Antibody variants against a bacterial DUF2442 domain-containing protein

Target, the DUF2442 domain-containing protein: MATDIWFDQDKLYVNLSDGREIGIPLEWFPRLKNATPEQKSKWKLIGKGIGIHWSEIDEDIAVECLIQPEAFPILL

Starting antibody Fv, numbered sequentially along each chain: VH: QVQLVQSGAEVKKPGASVKVSCKASGYIVTFRVIHWVRQAPGQGLEWMGYIIILIDSAKYNEKFKGKATMTSDTSASTAYMELSSLRSDDTAVYYCARLTPHSPRSHYWGQGTTVTVSS VL: DIVMTQSPSTLSASVGDRVTITCKASQSVGDELAWYQQKPGKAPKLLISDASTLQSGVPSRFSGSGSGTEFTLTISSLQPDDFATYFCQQYDDGLLTFGQGTKLEIK

Here is the predicted structure of the unmutated complex.
Amino acid sequence: MATDIWFDQDKLYVNLSDGREIGIPLEWFPRLKNATPEQKSKWKLIGKGIGIHWSEIDEDIAVECLIQPEAFPILL
Amino acid sequence: QVQLVQSGAEVKKPGASVKVSCKASGYIVTFRVIHWVRQAPGQGLEWMGYIIILIDSAKYNEKFKGKATMTSDTSASTAYMELSSLRSDDTAVYYCARLTPHSPRSHYWGQGTTVTVSS
Amino acid sequence: DIVMTQSPSTLSASVGDRVTITCKASQSVGDELAWYQQKPGKAPKLLISDASTLQSGVPSRFSGSGSGTEFTLTISSLQPDDFATYFCQQYDDGLLTFGQGTKLEIK
């Protein structure tokens, strides 16, 4: 489950409750890639970290997807 | 605009199975949680579990383990729920839903699929 | 599992009345509680999120309050369109649970 997130220029970073930190290319999520820093900062956890929701861009991600990168064939 | 479009009503006999589909259209939702909720006639809403379409990963309400099987087809942007060994008390409307109450733009229900189990 | 208990199960009221429906959680859900309205043959409609946040397009006569384990939905002046079934729902732990519902009937 996710506990915290942040960004740099080209990645989304997620802390997981098991102690892992993962970096995900923004290219995988076009709405996030094209969002302003302010829009990206307005996120909220769903279900204590099973998902992440960005209200201003109407985007959300099931965190389990982020630990299975082979599941993103279109974005890779 | 995102829509969840479910398959049509089903009438089944006891002991049969049924597979309900839920197709997401208008935006890619395959990396999101899609919930399944049922409502028996004259009864309340009952959460059955959720599925993540992209990875075909489901979490079940314990009550429905062994009764319900949730699967997905990522290329079709579709979630499925199969109910096995149908009994009359499985008669209900079955909804798929995107339930993110923090944002109304991310909160929407399918139209429902009525499953009627009768001899 | 978090159990949501609504009261009353059925409420009879007249147009113009002020009505209150309550929802109790078996453990704290913070403010992660929604209220839905459902009419026969239709999917539920979200009225209130985060205990008190009124959704767009919902009349201002609807309001929600509470936190932790006790929550209320209030309709300040009942209209004919408000006769329906109302559900609370928690989303604190990712395992959604609904109250059993309150049927609001015309007196």

All structures here were modeled, and the effects on binding were estimated from them without any experimental test.

1. Heavy S57Y put a large aromatic ring in place of a CDR-H2 serine that hydrogen-bonded to target E64. Predicted affinity fell, and the starting design remained the running best. The variant could not be placed reliably on the target, but tyrosine was probably too long to reproduce the serine's close hydrogen bond.

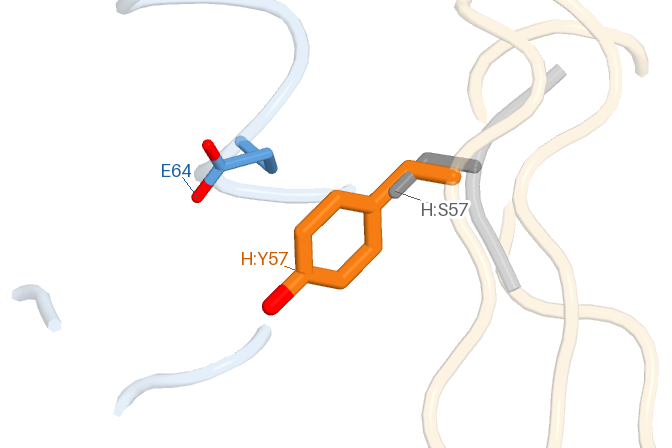
Heavy S57Y beside target E64, with the old side chain in gray, the new one in orange and the target in blue. Each close-up shows one of several predicted models, with close polar atoms joined by dashes; the text counts only contacts that most of the models share.

2. Heavy I55F changed a CDR-H2 isoleucine that rested against target E64, C65 and Q68. By the model, this variant was less likely to bind, and it was dropped. Its binding geometry was uncertain, so one can only infer that a rigid ring fitted this surface less well than a compact, branched side chain.

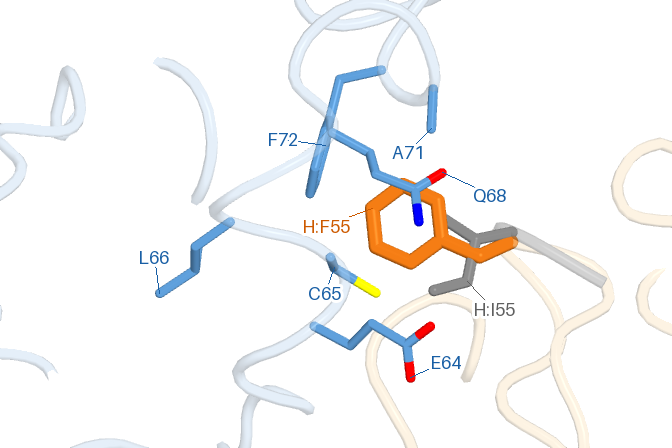
Heavy I55F laid onto the earlier design's pose, near target E64, C65, Q68 and F72.

3. Heavy V33F enlarged a CDR-H1 valine that only grazed target A62. Predicted affinity rose sharply, and the variant became the running best. The phenylalanine lay against target I46, I50, G51 and A62. The ring likely covered a hydrophobic patch that valine could hardly reach, with the small glycine and alanine leaving room for it.

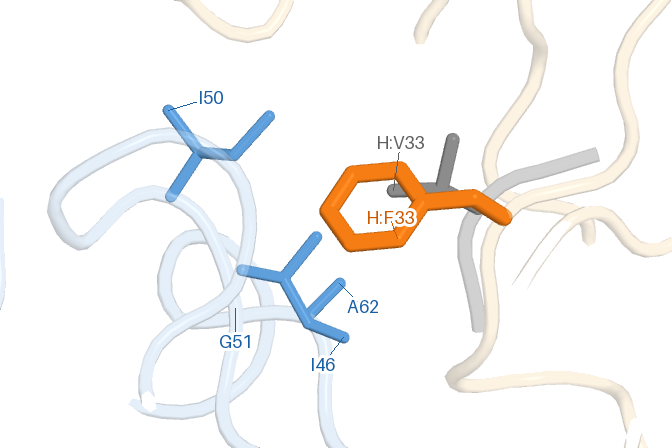
Heavy V33F with target I46, I50, G51 and A62.

4. Heavy I55V, made with heavy F33 in place, trimmed one carbon from the isoleucine lying against target E64, C65 and Q68. Predicted affinity held steady, and the edit was not kept. Valine touched the same residues, while heavy I52 picked up a contact with target E64. The position seemed to tolerate a smaller branched side chain more readily than an aromatic one.

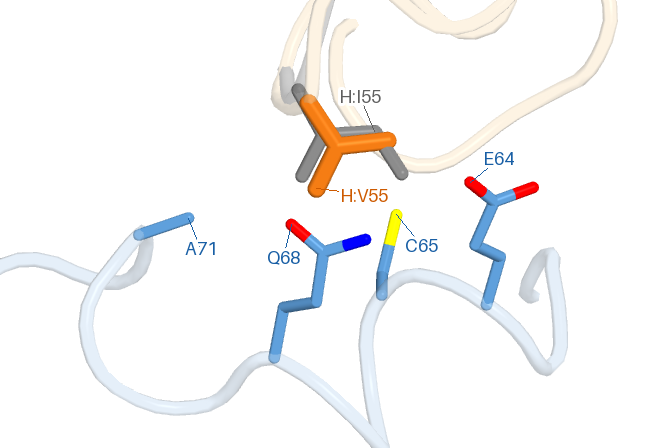
Heavy I55V with target E64, C65, Q68 and A71.

5. Light D92W replaced a CDR-L3 aspartate that formed a salt bridge with target K48. The model found the variant about as likely to bind as the running best, so aspartate stayed. Tryptophan leaned against the same lysine, and this packing may have made up for the lost charge pair.

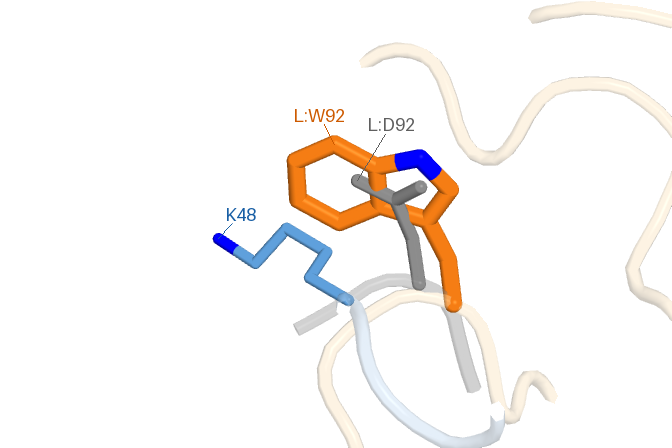
Light D92W beside target K48.

6. Heavy F31Y added a hydroxyl to a CDR-H1 ring nestled among target F29, E59, D60, I61 and C65. The residue's backbone also hydrogen-bonded to that of target A62. Predicted affinity rose, and the edit joined heavy V33F in the running best. Tyrosine preserved those contacts, reached target F72 and formed a hydrogen bond to target E59. It probably suited a pocket that offered both hydrophobic walls and an acidic partner for the hydroxyl.

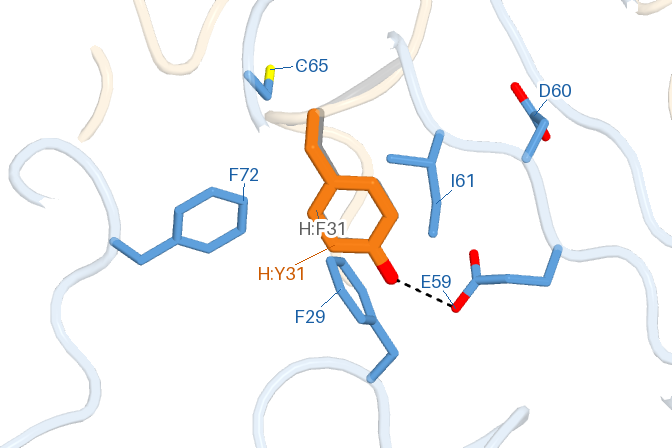
Heavy F31Y among target F29, E59, D60, I61, C65 and F72.

7. Heavy I52F exchanged a CDR-H2 isoleucine that sat against target A62 for an aromatic residue. A steep fall in predicted affinity followed, and isoleucine was retained. No dependable model of the complex emerged. Crowding was a plausible cause, since heavy Y31 and F33 already met the target at that same alanine.

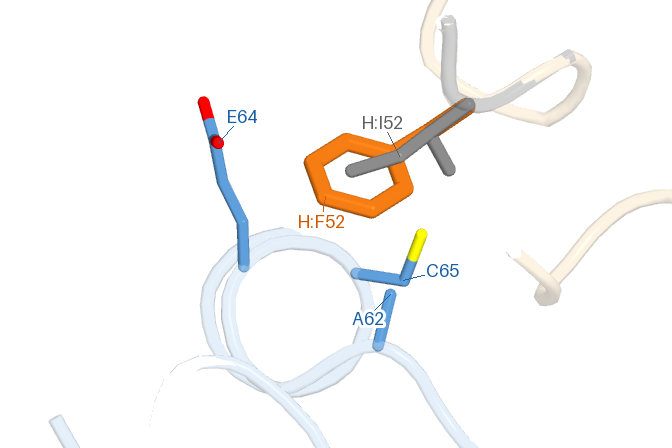
Heavy I52F with target A62, E64 and C65.

8. Heavy I28N introduced a polar side chain at a CDR-H1 position that had no consistent contact with the target. Predicted affinity was essentially unchanged, and the running best stood. Asparagine just brushed target L75, and heavy Y27 lost its hydrogen bond to target E59. Position 28 was probably too peripheral to matter much.

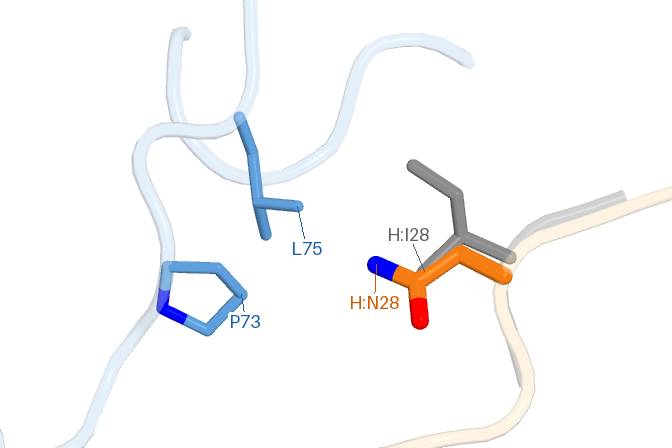
Heavy I28N near target P73 and L75.

9. Heavy S103K placed a long, positive side chain in CDR-H3, where serine lightly touched target H53 and S55. The modeled chance of binding stayed about level, so the edit was set aside. Lysine only skimmed target S55 and apparently found no partner for its charge.

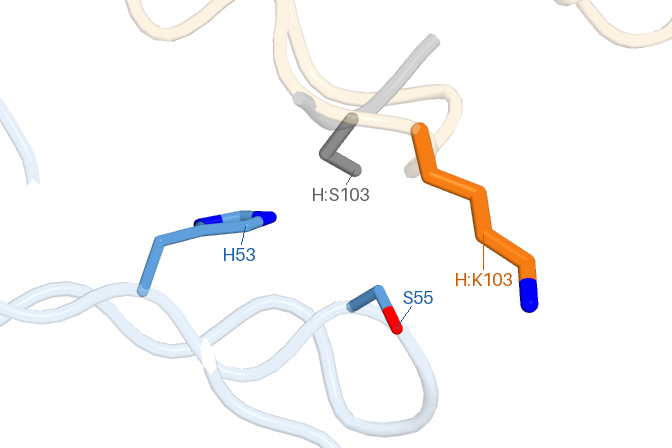
Heavy S103K with target H53 and S55.

10. Heavy Y27R removed a CDR-H1 tyrosine that lay against target R31 and hydrogen-bonded to target E59. There was no clear shift in predicted affinity, and tyrosine stayed. Arginine made no lasting contact with the target, which suggested that the tyrosine's interactions had contributed little.

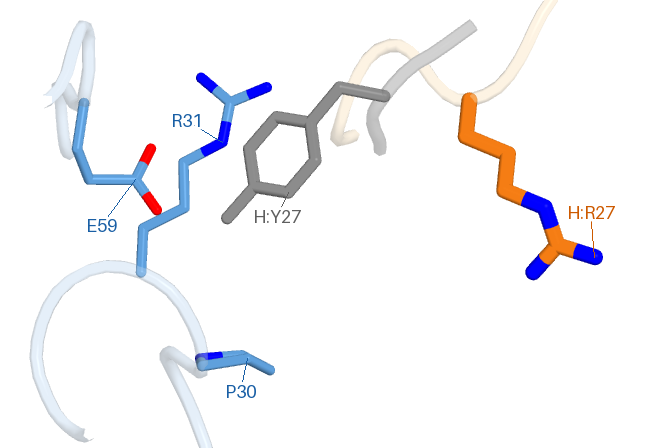
Heavy Y27R near target P30, R31 and E59.

11. Heavy Y31N shrank the tyrosine that contacted target F29, E59, D60, I61, C65 and F72 and hydrogen-bonded to E59. Binding became less likely by the model, so the running best kept its tyrosine. Asparagine retained only the backbone hydrogen bond with target A62. Taken with trial 6, this suggested that the pocket favored a ring to fill it, and that a short polar group was no substitute.

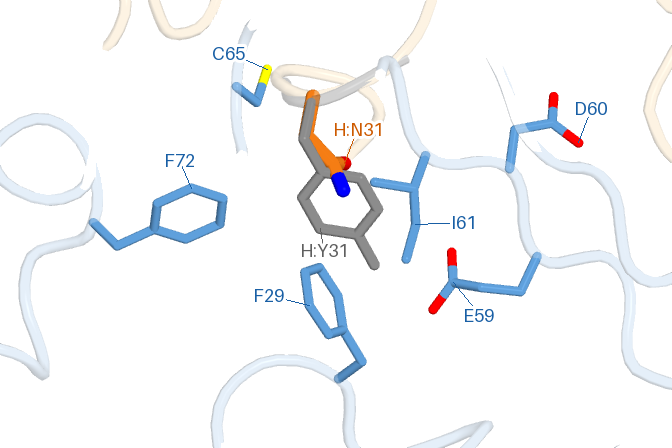
Heavy Y31N among target F29, E59, D60, I61, C65 and F72.

12. Heavy S103Q lengthened the CDR-H3 serine that grazed target H53 and S55. Predicted affinity hardly moved, and the edit was not carried forward. Glutamine settled against both residues and hydrogen-bonded to the backbone of target S55. The contacts alone did not explain why this brought no gain, though ordering a flexible side chain and stripping its water may have offset the benefit.

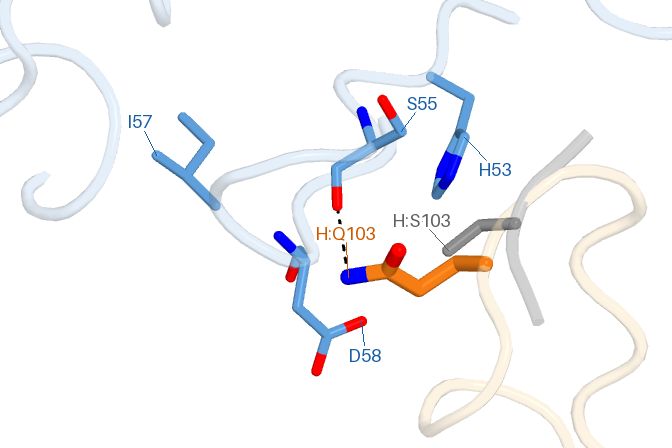
Heavy S103Q with target H53, S55, I57 and D58.

13. Heavy F33P substituted proline for the ring covering target I46, I50, G51 and A62. The model rated this variant far less likely to bind, and it was discarded. Its position on the target could not be trusted. Proline probably left the hydrophobic patch uncovered, much as valine had, and may also have distorted the backbone next to heavy Y31 and R32.

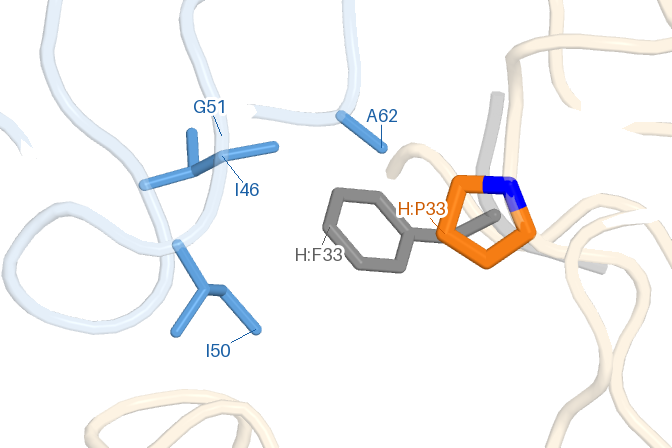
Heavy F33P with target I46, I50, G51 and A62.

14. Heavy P101I replaced a CDR-H3 proline that rested on target I46. Predicted affinity remained similar, leaving the running best as it was. Isoleucine had no stable contact with the target, and the hydrogen bond from heavy Y27 to target E59 disappeared. Neither lost interaction seemed essential.

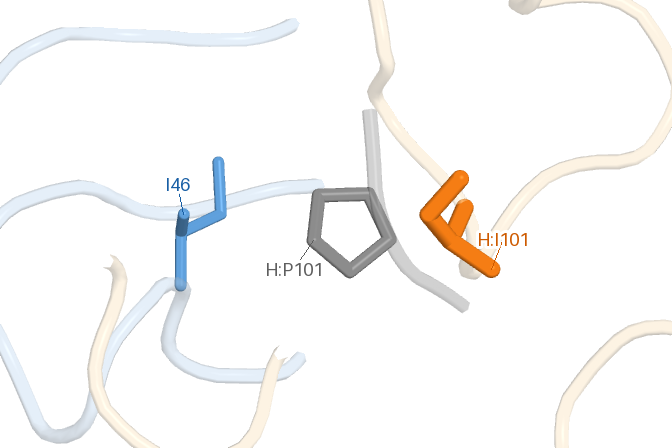
Heavy P101I beside target I46.

15. Heavy R32K swapped one positive residue for another in CDR-H1. The arginine lay against target E59 and D60, formed salt bridges with both and hydrogen-bonded to the backbone of target D58, while sitting close to the positive target R31. Predicted affinity rose, and the edit entered the running best. Lysine kept both salt bridges, stayed against target D60 and hydrogen-bonded to its backbone instead, although heavy Y31 lost contact with that aspartate. The close approach to target R31 was gone, so reduced repulsion was a likely reason for the gain.

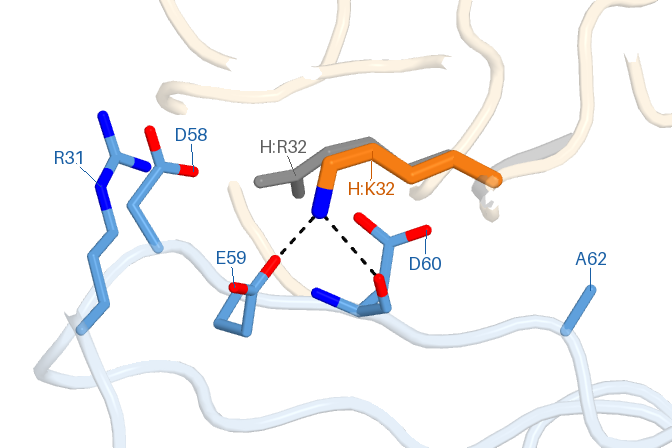
Heavy R32K with target R31, D58, E59, D60 and A62.

16. Heavy S106R changed a CDR-H3 serine that hydrogen-bonded to target D58 through both its backbone and its side chain. Predicted affinity fell, and serine was kept. Arginine lay against target D58 and formed a salt bridge with it, but the earlier hydrogen bonds were lost and the new charge came close to target R31. Heavy Y27 also stopped packing against target E59. Repulsion and the lost bonds probably outweighed the new charge pair.

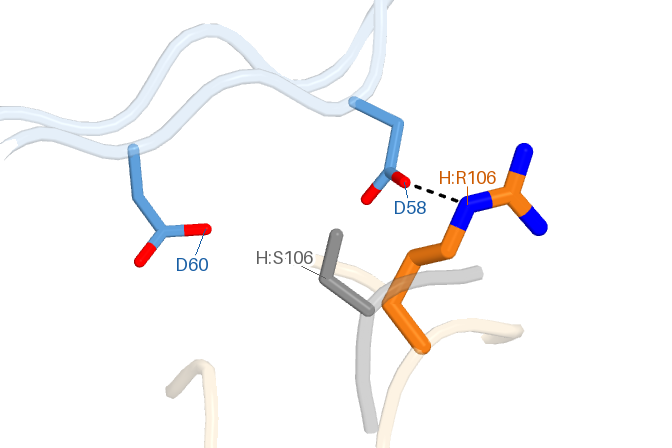
Heavy S106R with target D58 and D60.

17. Heavy Y27V shortened the tyrosine that touched target R31 and E59 and hydrogen-bonded to the latter. By the model, binding was about as likely as before, and the edit was not adopted. Valine made only glancing contact with target R31. As in trial 10, the tyrosine appeared to be replaceable.

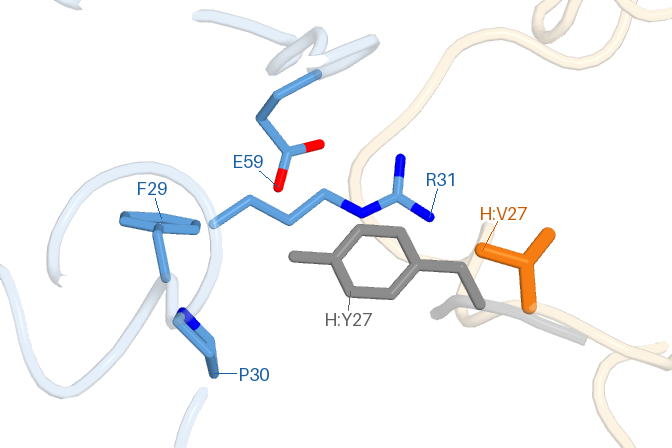
Heavy Y27V near target F29, P30, R31 and E59.

The overall best design carried heavy F31Y/R32K/V33F. Its predicted affinity was far above that of the start, and its interface was modeled with confidence.

Final sequence: VH: QVQLVQSGAEVKKPGASVKVSCKASGYIVTYKFIHWVRQAPGQGLEWMGYIIILIDSAKYNEKFKGKATMTSDTSASTAYMELSSLRSDDTAVYYCARLTPHSPRSHYWGQGTTVTVSS VL: DIVMTQSPSTLSASVGDRVTITCKASQSVGDELAWYQQKPGKAPKLLISDASTLQSGVPSRFSGSGSGTEFTLTISSLQPDDFATYFCQQYDDGLLTFGQGTKLEIK

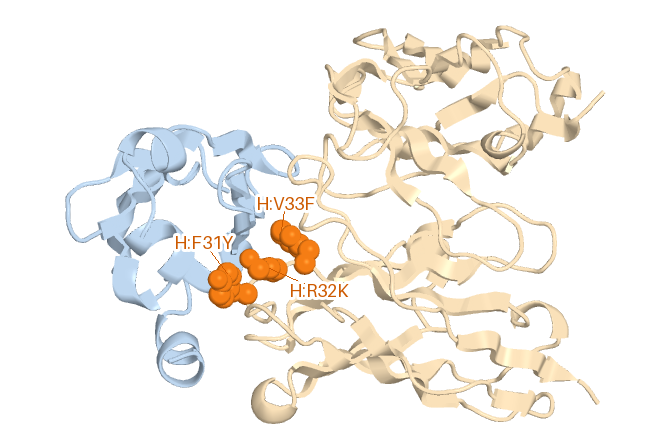
The final complex, with the target in pale blue, the antibody in pale orange and the side chains of heavy F31Y/R32K/V33F as orange spheres.

Against this target, the predictions favored an interface built around heavy positions 31 to 33. Heavy 31 did best with tyrosine, whose ring met target F29, I61, C65 and F72 while its hydroxyl could bond to target E59. Heavy 32 favored lysine, which paired with target E59 and D60 while staying clear of target R31. Heavy 33 favored a large hydrophobic ring over target I46, I50, G51 and A62, the source of the largest predicted gain.

Around that core, the models preferred compact side chains: isoleucine at heavy 52, isoleucine or valine at heavy 55, and serines at heavy 57 and 106 to hydrogen-bond with target E64 and D58, respectively. Heavy 27, 28, 101 and 103 and light 92 tolerated the substitutions tried, even when contacts came or went. The predictions argued against aromatic bulk at heavy 52, 55 or 57, against removing the rings at heavy 31 or 33, and against bringing positive charge close to target R31.